# Mutating a nanobody against the cold shock-like protein CspA

A tyrosine in a surface loop, with a broad ring and an accessible backbone, is the landmark of this site on CspA, a cold shock-like protein from a Rickettsiales endosymbiont of Stachyamoeba lipophora. The binder is a nanobody. All structures here are computer models, and every effect on binding is a prediction from scoring them, not a measurement.

Target sequence: MLQGKIKWFNYNKGYGFVQPDNGDKDVFVHISALEKAGINVNDGDLVSYELSTQKGRTSAVNLKKLD

Starting nanobody: QVQLVESGGGLVQAGGTLKLSCAASGSIFEIFVRAWYRQAPGKQRELVASIYDDGGTEYADSVKGRFTISKDNAENTLYLRMNSLKPEDTAVYYCKANVKIGKRYYPYWGQGTQVTVSS

Co-folded model of the target and the binder:
């Protein structure tokens, strides 16, 4: 399970990025992942997540907000 | 005072068609209405369809090819056309908005509209 913070998320565009804690490159997150997790996020929120690679594209899934 | 009002639900026989509407109002806030959810009795609320700023759409596998999401930006109204309805589509359908207030986004849900599909 990976940890990071929401670098930014734009609800009009329906996507954003997570900045990983370990210094890896930013990870794409689509609004569907937030909707499936039942969470609402804003810039700077701490999250845990998993990586999912579909058709060569890696994204954050199974997100949870960290307090 | 953001309000989301769903309409267009009702009772329909299997194979039928319904069109849901979600009208969003809120005087001074940026309101982004783009998703329909549904909740059947005893189940968790699930995403049904989303439409994005670039016009792209996404659907739950169970409704692909039968449901069409669309949005009228001038009226800030979200639609869901449901064709070939099945009894398993029976649920309360909700629209969801994200409202930007200052620098933050907040979720808002409508009251829901009942869709009942009889066999």
């Amino acid at each position: 399970m990976l940890q990071g913070k929401i670098k930014w998320f734009n609800y009009n565009k329906g996507y954003g990025f997570v900045q990983p804690d370990n210094g890896d490159k930013d990870v794409f997150v689509h609004i569907s992942a937030l909707e499936k997790a039942g969470i609402n996020v804003n810039d700077g929120d701490l999250v845990s997540y998993e990586l999912s690679t579909q058709k060569g594209r890696t994204s954050a899934v199974n997100l949870k907000k960290l307090d | 005072q953001v309000q989301l009002v769903e309409s267009g639900g009702g009772l329909v026989q299997a194979g039928g068609t319904l069109k849901l509407s979600c009208a969003a109002s809120g005087s001074i806030f940026e309101i982004f209405v783009r998703a329909w959810y549904r909740q059947a009795p005893g189940k968790q609320r699930e995403l049904v369809a989303s439409i994005y700023d670039d016009g792209g759409t996404e659907y739950a596998d169970s409704v692909k090819g039968r449901f069409t999401i669309s949005k009228d930006n001038a009226e800030n109204t979200l639609y869901l056309r449901m064709n070939s309805l099945k009894p398993e589509d029976t649920a309360v359908y909700y629209c969801k908005a994200n409202v930007k207030i200052g620098k933050r986004y907040y979720p808002y849900w409508g009251q829901g509209t009942q869709v009942t599909v009889s066999s």

Residues are numbered sequentially along each chain, not by an antibody scheme. The tyrosine is target Y11, followed by N12 and K13. The site also takes in H30, a helical stretch containing I31, S32, E35 and K36, and a loop from G38 to N42. Every mutation is in the nanobody and is made on the running best, initially the starting design.

Design 1. Y105P replaces a CDR3 tyrosine that rests against target Y11 and uses its backbone to hydrogen-bond with target N40 and N42. Predicted affinity falls sharply, and the mutation is dropped. The variant cannot be placed on the target with confidence. Proline has no amide hydrogen and restricts the chain's shape, so it probably disrupts the backbone pairing.

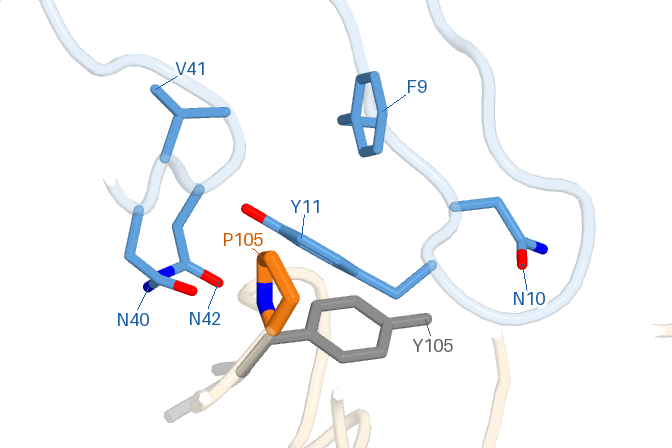
Y105P laid onto the earlier design's pose near target Y11, N40 and N42, with the old side chain gray, the new one orange and target residues blue. Dashes in these pictures mark polar contacts in a single prediction; the text follows the consensus of the predictions, so the two can differ.

Design 2. D53Q/R104H/Y105T changes CDR2 residue D53, which touches target N12, along with R104, which lies against target N42, and its CDR3 neighbor Y105. The design scores below the running best and is set aside. Its modelled position is too uncertain to yield contacts, and the loss cannot be assigned to any one mutation.

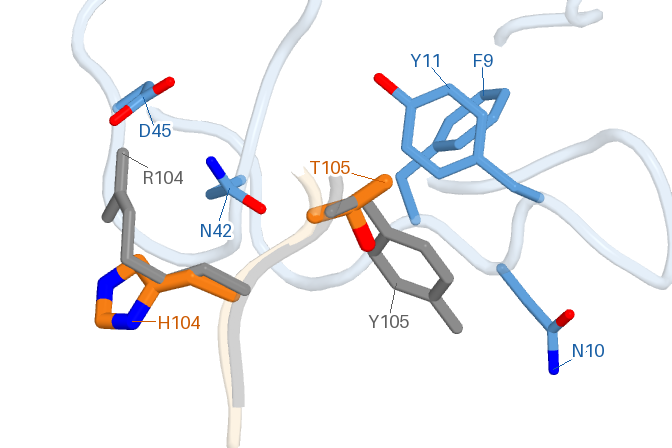
Y105T and R104H, with target F9, N10, Y11, N42 and D45.

Design 3. D53L puts a hydrophobic side chain of similar size in place of the aspartate beside target N12. Predicted affinity is about level, so the starting design stays. Leucine keeps the N12 contact, although binder R34 loses its hydrogen bond to the backbone of target Y11. The negative charge at 53 appears dispensable.

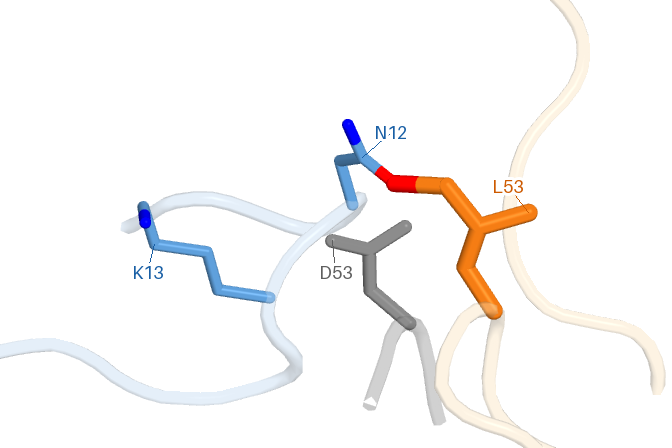
D53L beside target N12 and K13.

Design 4. V33I/E58L/P107M alters a residue in each CDR. V33 has no steady target contact, E58 grazes target H30 and S32, and P107 sits against target N40. Predicted affinity rises, and this becomes the running best. I33 still makes no steady contact, L58 brushes target S32 and K36, and M107 retains N40.

The wider interface shifts as well. Binder Y37 gains a hydrogen bond to the backbone of target E35, binder K96 forms a salt bridge with that glutamate, and binder Y52 reaches target S32. Binder S50 loses its hydrogen bond to E35, and D53 eases away from N12. Better seating against the helix may explain the gain, but no single mutation can be credited.

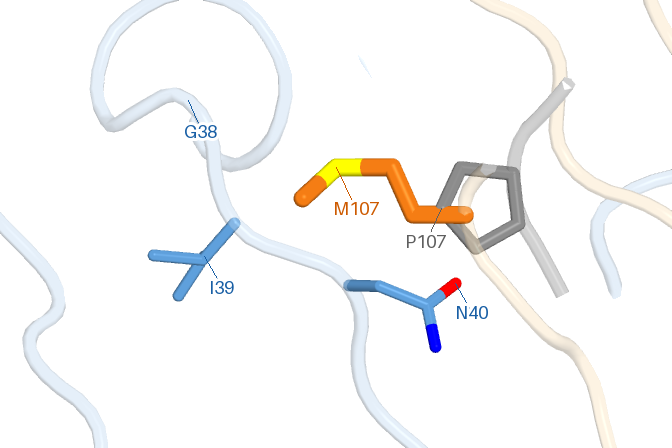
P107M beside target G38, I39 and N40.

Design 5. F32E exchanges a CDR1 phenylalanine, now nestled against target Y11 and N12, for glutamate. It scores below the running best and is not kept. The glutamate only skims N12 and no longer reaches Y11. A flexible, charged side chain that favors water is probably a poor substitute for a flat ring covering this loop.

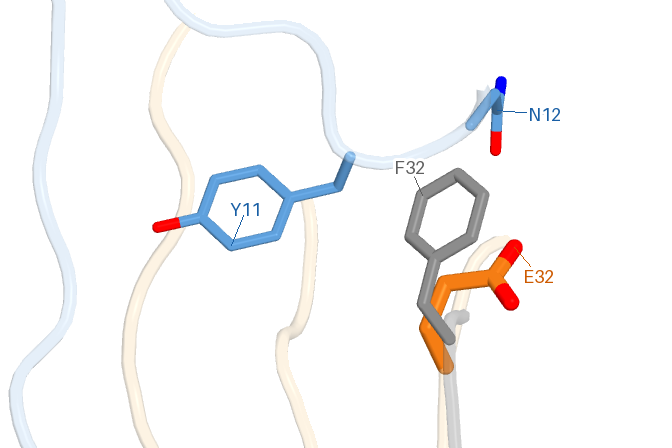
F32E beside target Y11 and N12.

Design 6. Y105G removes the side chain that lies against target Y11 and now also hydrogen-bonds to its backbone. Predicted affinity falls far, and the tyrosine stays. No reliable binding position emerges. Glycine could in principle keep the backbone bonds to target N40 and N42, so the likely costs are the missing side-chain contact and a floppier CDR3.

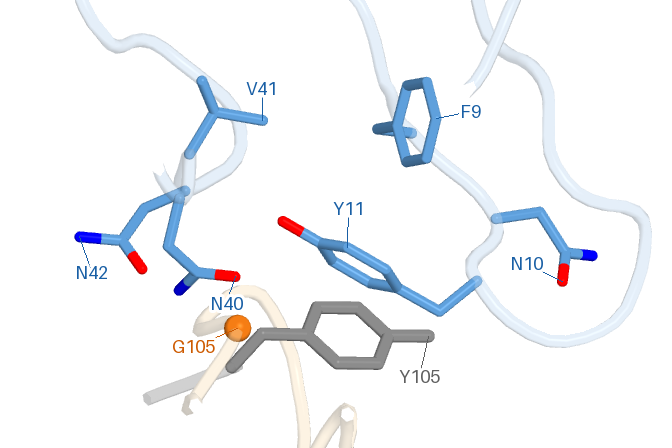
Y105G, with target Y11, N40, V41 and N42.

Design 7. R104G strips away the CDR3 arginine that leans on target N42. The variant scores below the running best and is discarded. Glycine makes only faint contact with N42. The long arginine side chain probably supplies useful surface, and it may also steady the chain next to position 105.

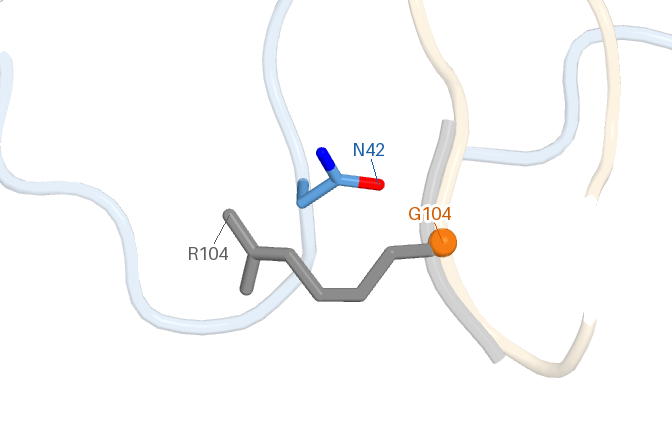
R104G beside target N42.

Design 8. M107A shortens the CDR3 methionine that contacts target N40. Predicted affinity falls, so methionine is retained. Alanine still touches N40, and the contacts alone do not explain the loss. A methyl group may simply cover less of this loop than a long, adaptable side chain does.

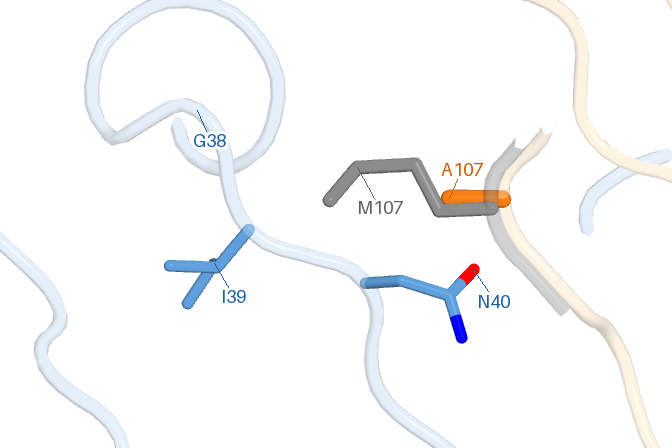
M107A beside target G38, I39 and N40.

Design 9. F32W/R34W/S50N enlarges the CDR1 ring against target Y11 and N12, replaces the CDR1 arginine bonded to the Y11 backbone, and changes the CDR2 serine against target E35. This design scores far below the running best and is dropped. The models give no dependable arrangement of the complex. Crowding by the tryptophans and loss of the arginine's hydrogen bond are both plausible, but the mutations cannot be separated.

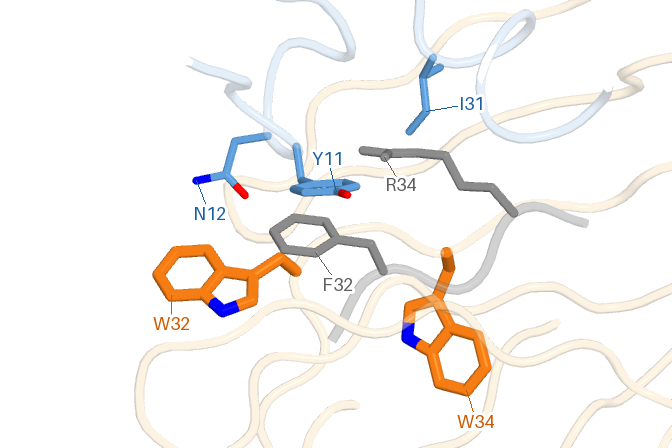
F32W and R34W, with target Y11, N12 and I31.

Design 10. K103S shortens a CDR3 lysine that has only glancing contact with target N42. Predicted affinity hardly moves, and the running best is unchanged. Serine is just as peripheral, which suggests that neither length nor charge matters much here.

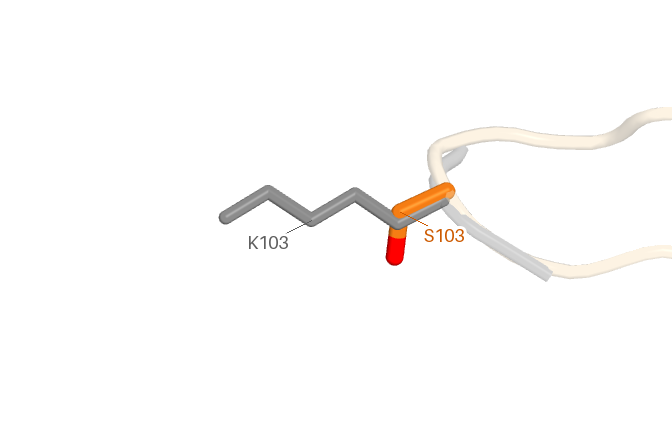
K103S, with no target residue close enough to be drawn.

Design 11. S50G/Y52Q/Y105T changes the serine against target E35, the CDR2 tyrosine covering target H30, I31 and S32, and the tyrosine against target Y11. It scores about even with the running best and is not adopted. G50 and Q52 touch the target only lightly, while T105 keeps the Y11 contact and the backbone bonds to N40 and N42. Binder Y37 and K96 lose their bonds to target E35, but binder L47 and L58 settle against target K36, and L58 against S32 too. These gains may offset the losses. Threonine at 105 is evidently tolerable in this setting.

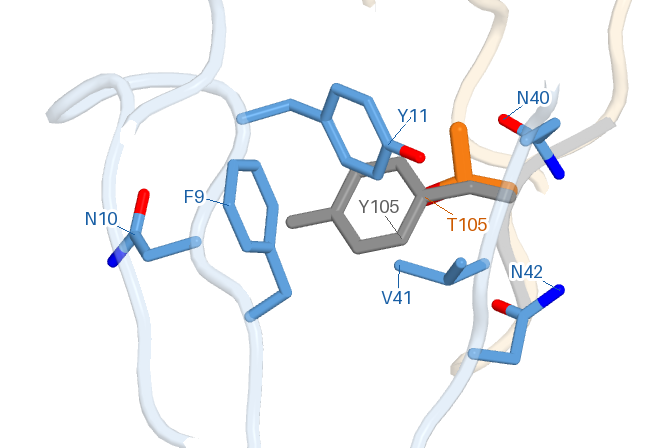
Y105T, with target Y11, N40, V41 and N42.

Design 12. Y105V alone replaces the ring that contacts target Y11 and bonds to its backbone. Predicted affinity holds steady, and the running best keeps its tyrosine. Valine gives up that hydrogen bond but preserves the Y11 contact and the backbone pairing with N40 and N42. Elsewhere, binder E30 bonds to target N12, L47 meets target K36, and M107 reaches target I39. Valine and threonine both suit an extended backbone, unlike glycine and proline, so position 105 probably depends more on chain shape and some side-chain contact than on a ring.

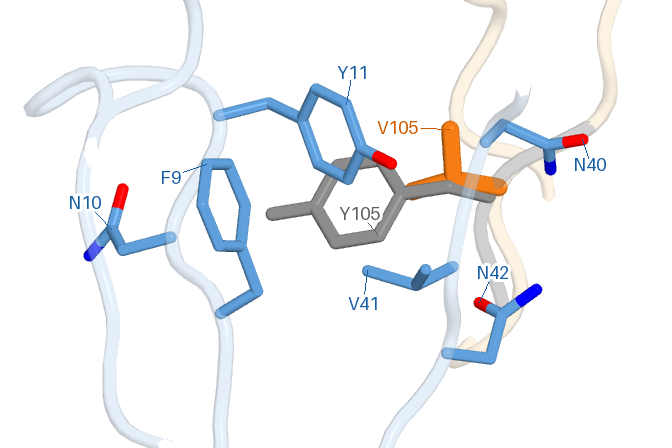
Y105V, with target Y11, N40, V41 and N42.

Design 13. A35V enlarges a CDR1 alanine that just reaches target E35. The design scores much like the running best and is not carried forward. Valine remains at the margin of E35. Binder L47 and L58 gain contact with target K36, without a clear predicted benefit.

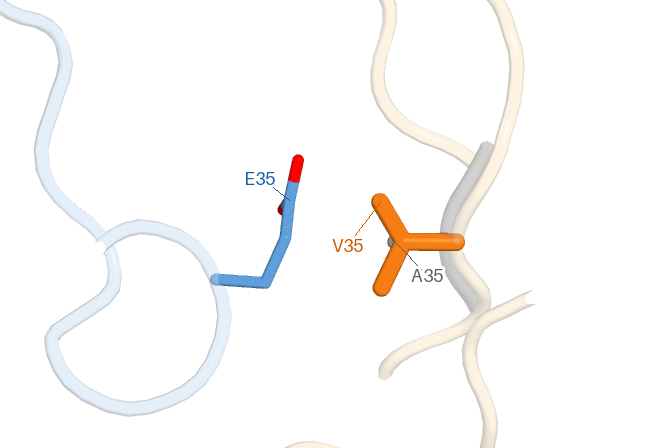
Binder mutation A35V near target E35.

Design 14. Y52F removes the hydroxyl from the ring lying across target H30, I31 and S32. Predicted affinity rises, making this the running best. Phenylalanine touches the same residues, so the contacts do not reveal the cause. The hydroxyl may have been partly shielded from water without a good hydrogen-bond partner, a cost that phenylalanine would avoid.

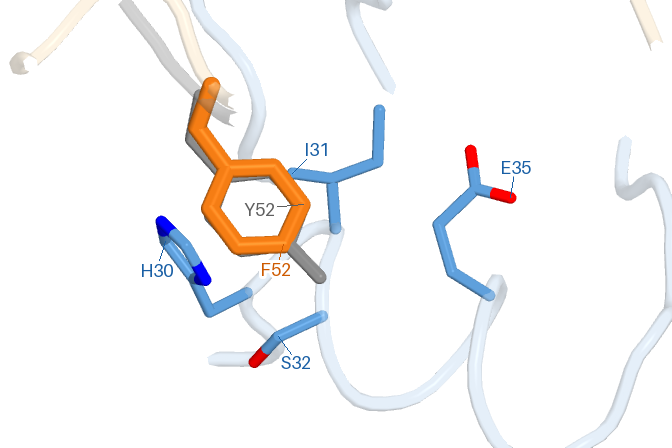
Y52F, with target H30, I31, S32 and E35.

Design 15. D53R reverses the charge of the aspartate, which by now only grazes target N12. The variant scores above the running best and takes its place. Arginine lightly contacts target N12 and K13. Binder R34 adds a hydrogen bond to the N12 backbone while leaving target I31, and L58 rests against target K36. Direct charge attraction is an unlikely reason, since K13 is also positive. The benefit may instead come through R34, although merely removing the aspartate, in design 3, brought no gain on the starting sequence.

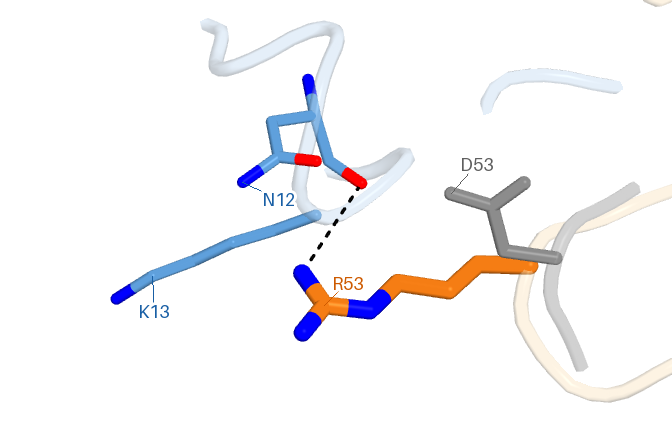
D53R beside target N12 and K13.

Design 16. F32I substitutes a branched aliphatic side chain for the ring against target Y11 and N12. Predicted affinity falls, and phenylalanine stays. Isoleucine touches both residues, but binder R34 loses its hydrogen bonds to their backbones. Hydrophobicity alone seems insufficient, and the flat ring may help hold the target loop where R34 can reach it.

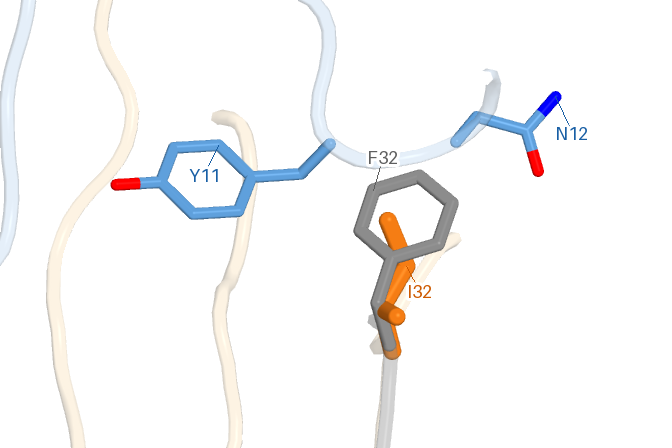
F32I beside target Y11 and N12.

Design 17. F32I/N98L/Y106G combines that substitution with changes to CDR3, where N98 contacts target Y11 and hydrogen-bonds to N40, and Y106 brushes N40. It scores far below the running best and is not kept. L98 touches Y11 and N40 but cannot form the side-chain hydrogen bond, while I32 and G106 make only light contact. R34 again loses its bonds to the target backbone, and F52 leaves H30. New contacts from binder I33 to target Y11, I31 and E35 do not compensate. The fall exceeds that of F32I alone, implicating one or both CDR3 mutations.

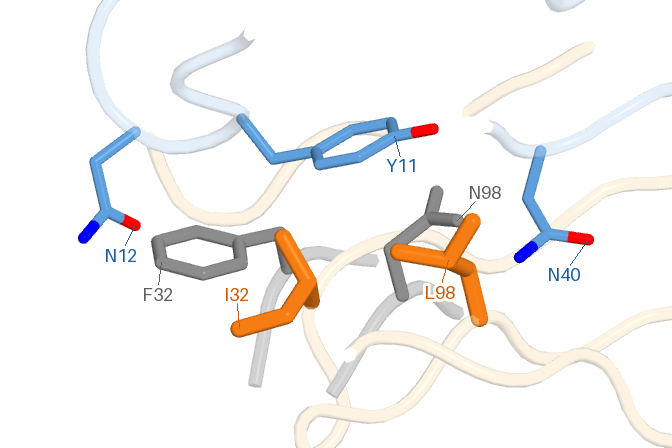
N98L and F32I, with target Y11, N12 and N40.

The best overall is design 15, which carries V33I/Y52F/D53R/E58L/P107M. It scores far above the starting nanobody, and its interface is modelled with confidence.

Final nanobody: QVQLVESGGGLVQAGGTLKLSCAASGSIFEIFIRAWYRQAPGKQRELVASIFRDGGTLYADSVKGRFTISKDNAENTLYLRMNSLKPEDTAVYYCKANVKIGKRYYMYWGQGTQVTVSS

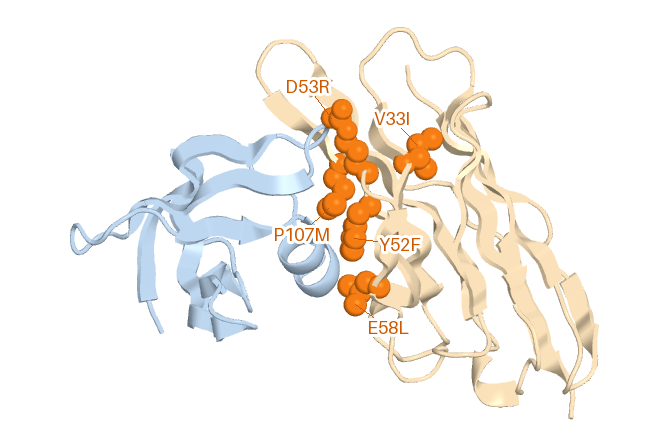
The final complex, with the target pale blue, the binder pale orange and side chains that differ from the start as orange spheres.

The predictions favor a binder that surrounds target Y11 and N12. Phenylalanine at binder position 32 covers this loop better than glutamate or isoleucine, while R34 hydrogen-bonds to its backbone and arginine is preferred nearby at 53. N98 links Y11 with target N40, although neither it nor R34 is tested alone.

Along target I39 to N42, the predictions favor a CDR3 that pairs through its backbone. Position 105 accepts tyrosine, valine or, in one combination, threonine, and glycine and proline should be avoided there. The long side chains of R104 and M107 are better left untrimmed, whereas position 103 tolerates shortening.

At the helix, the favored arrangement is a ring without a hydroxyl at binder position 52, lying over target H30, I31 and S32. Binder L47 and L58 rest against target K36, and Y37, S50 and K96 give target E35 polar partners, with the S50 hydrogen bond present again in the final model. This side appears able to trade one contact for another, while the largest predicted losses all involve mutations in residues facing Y11.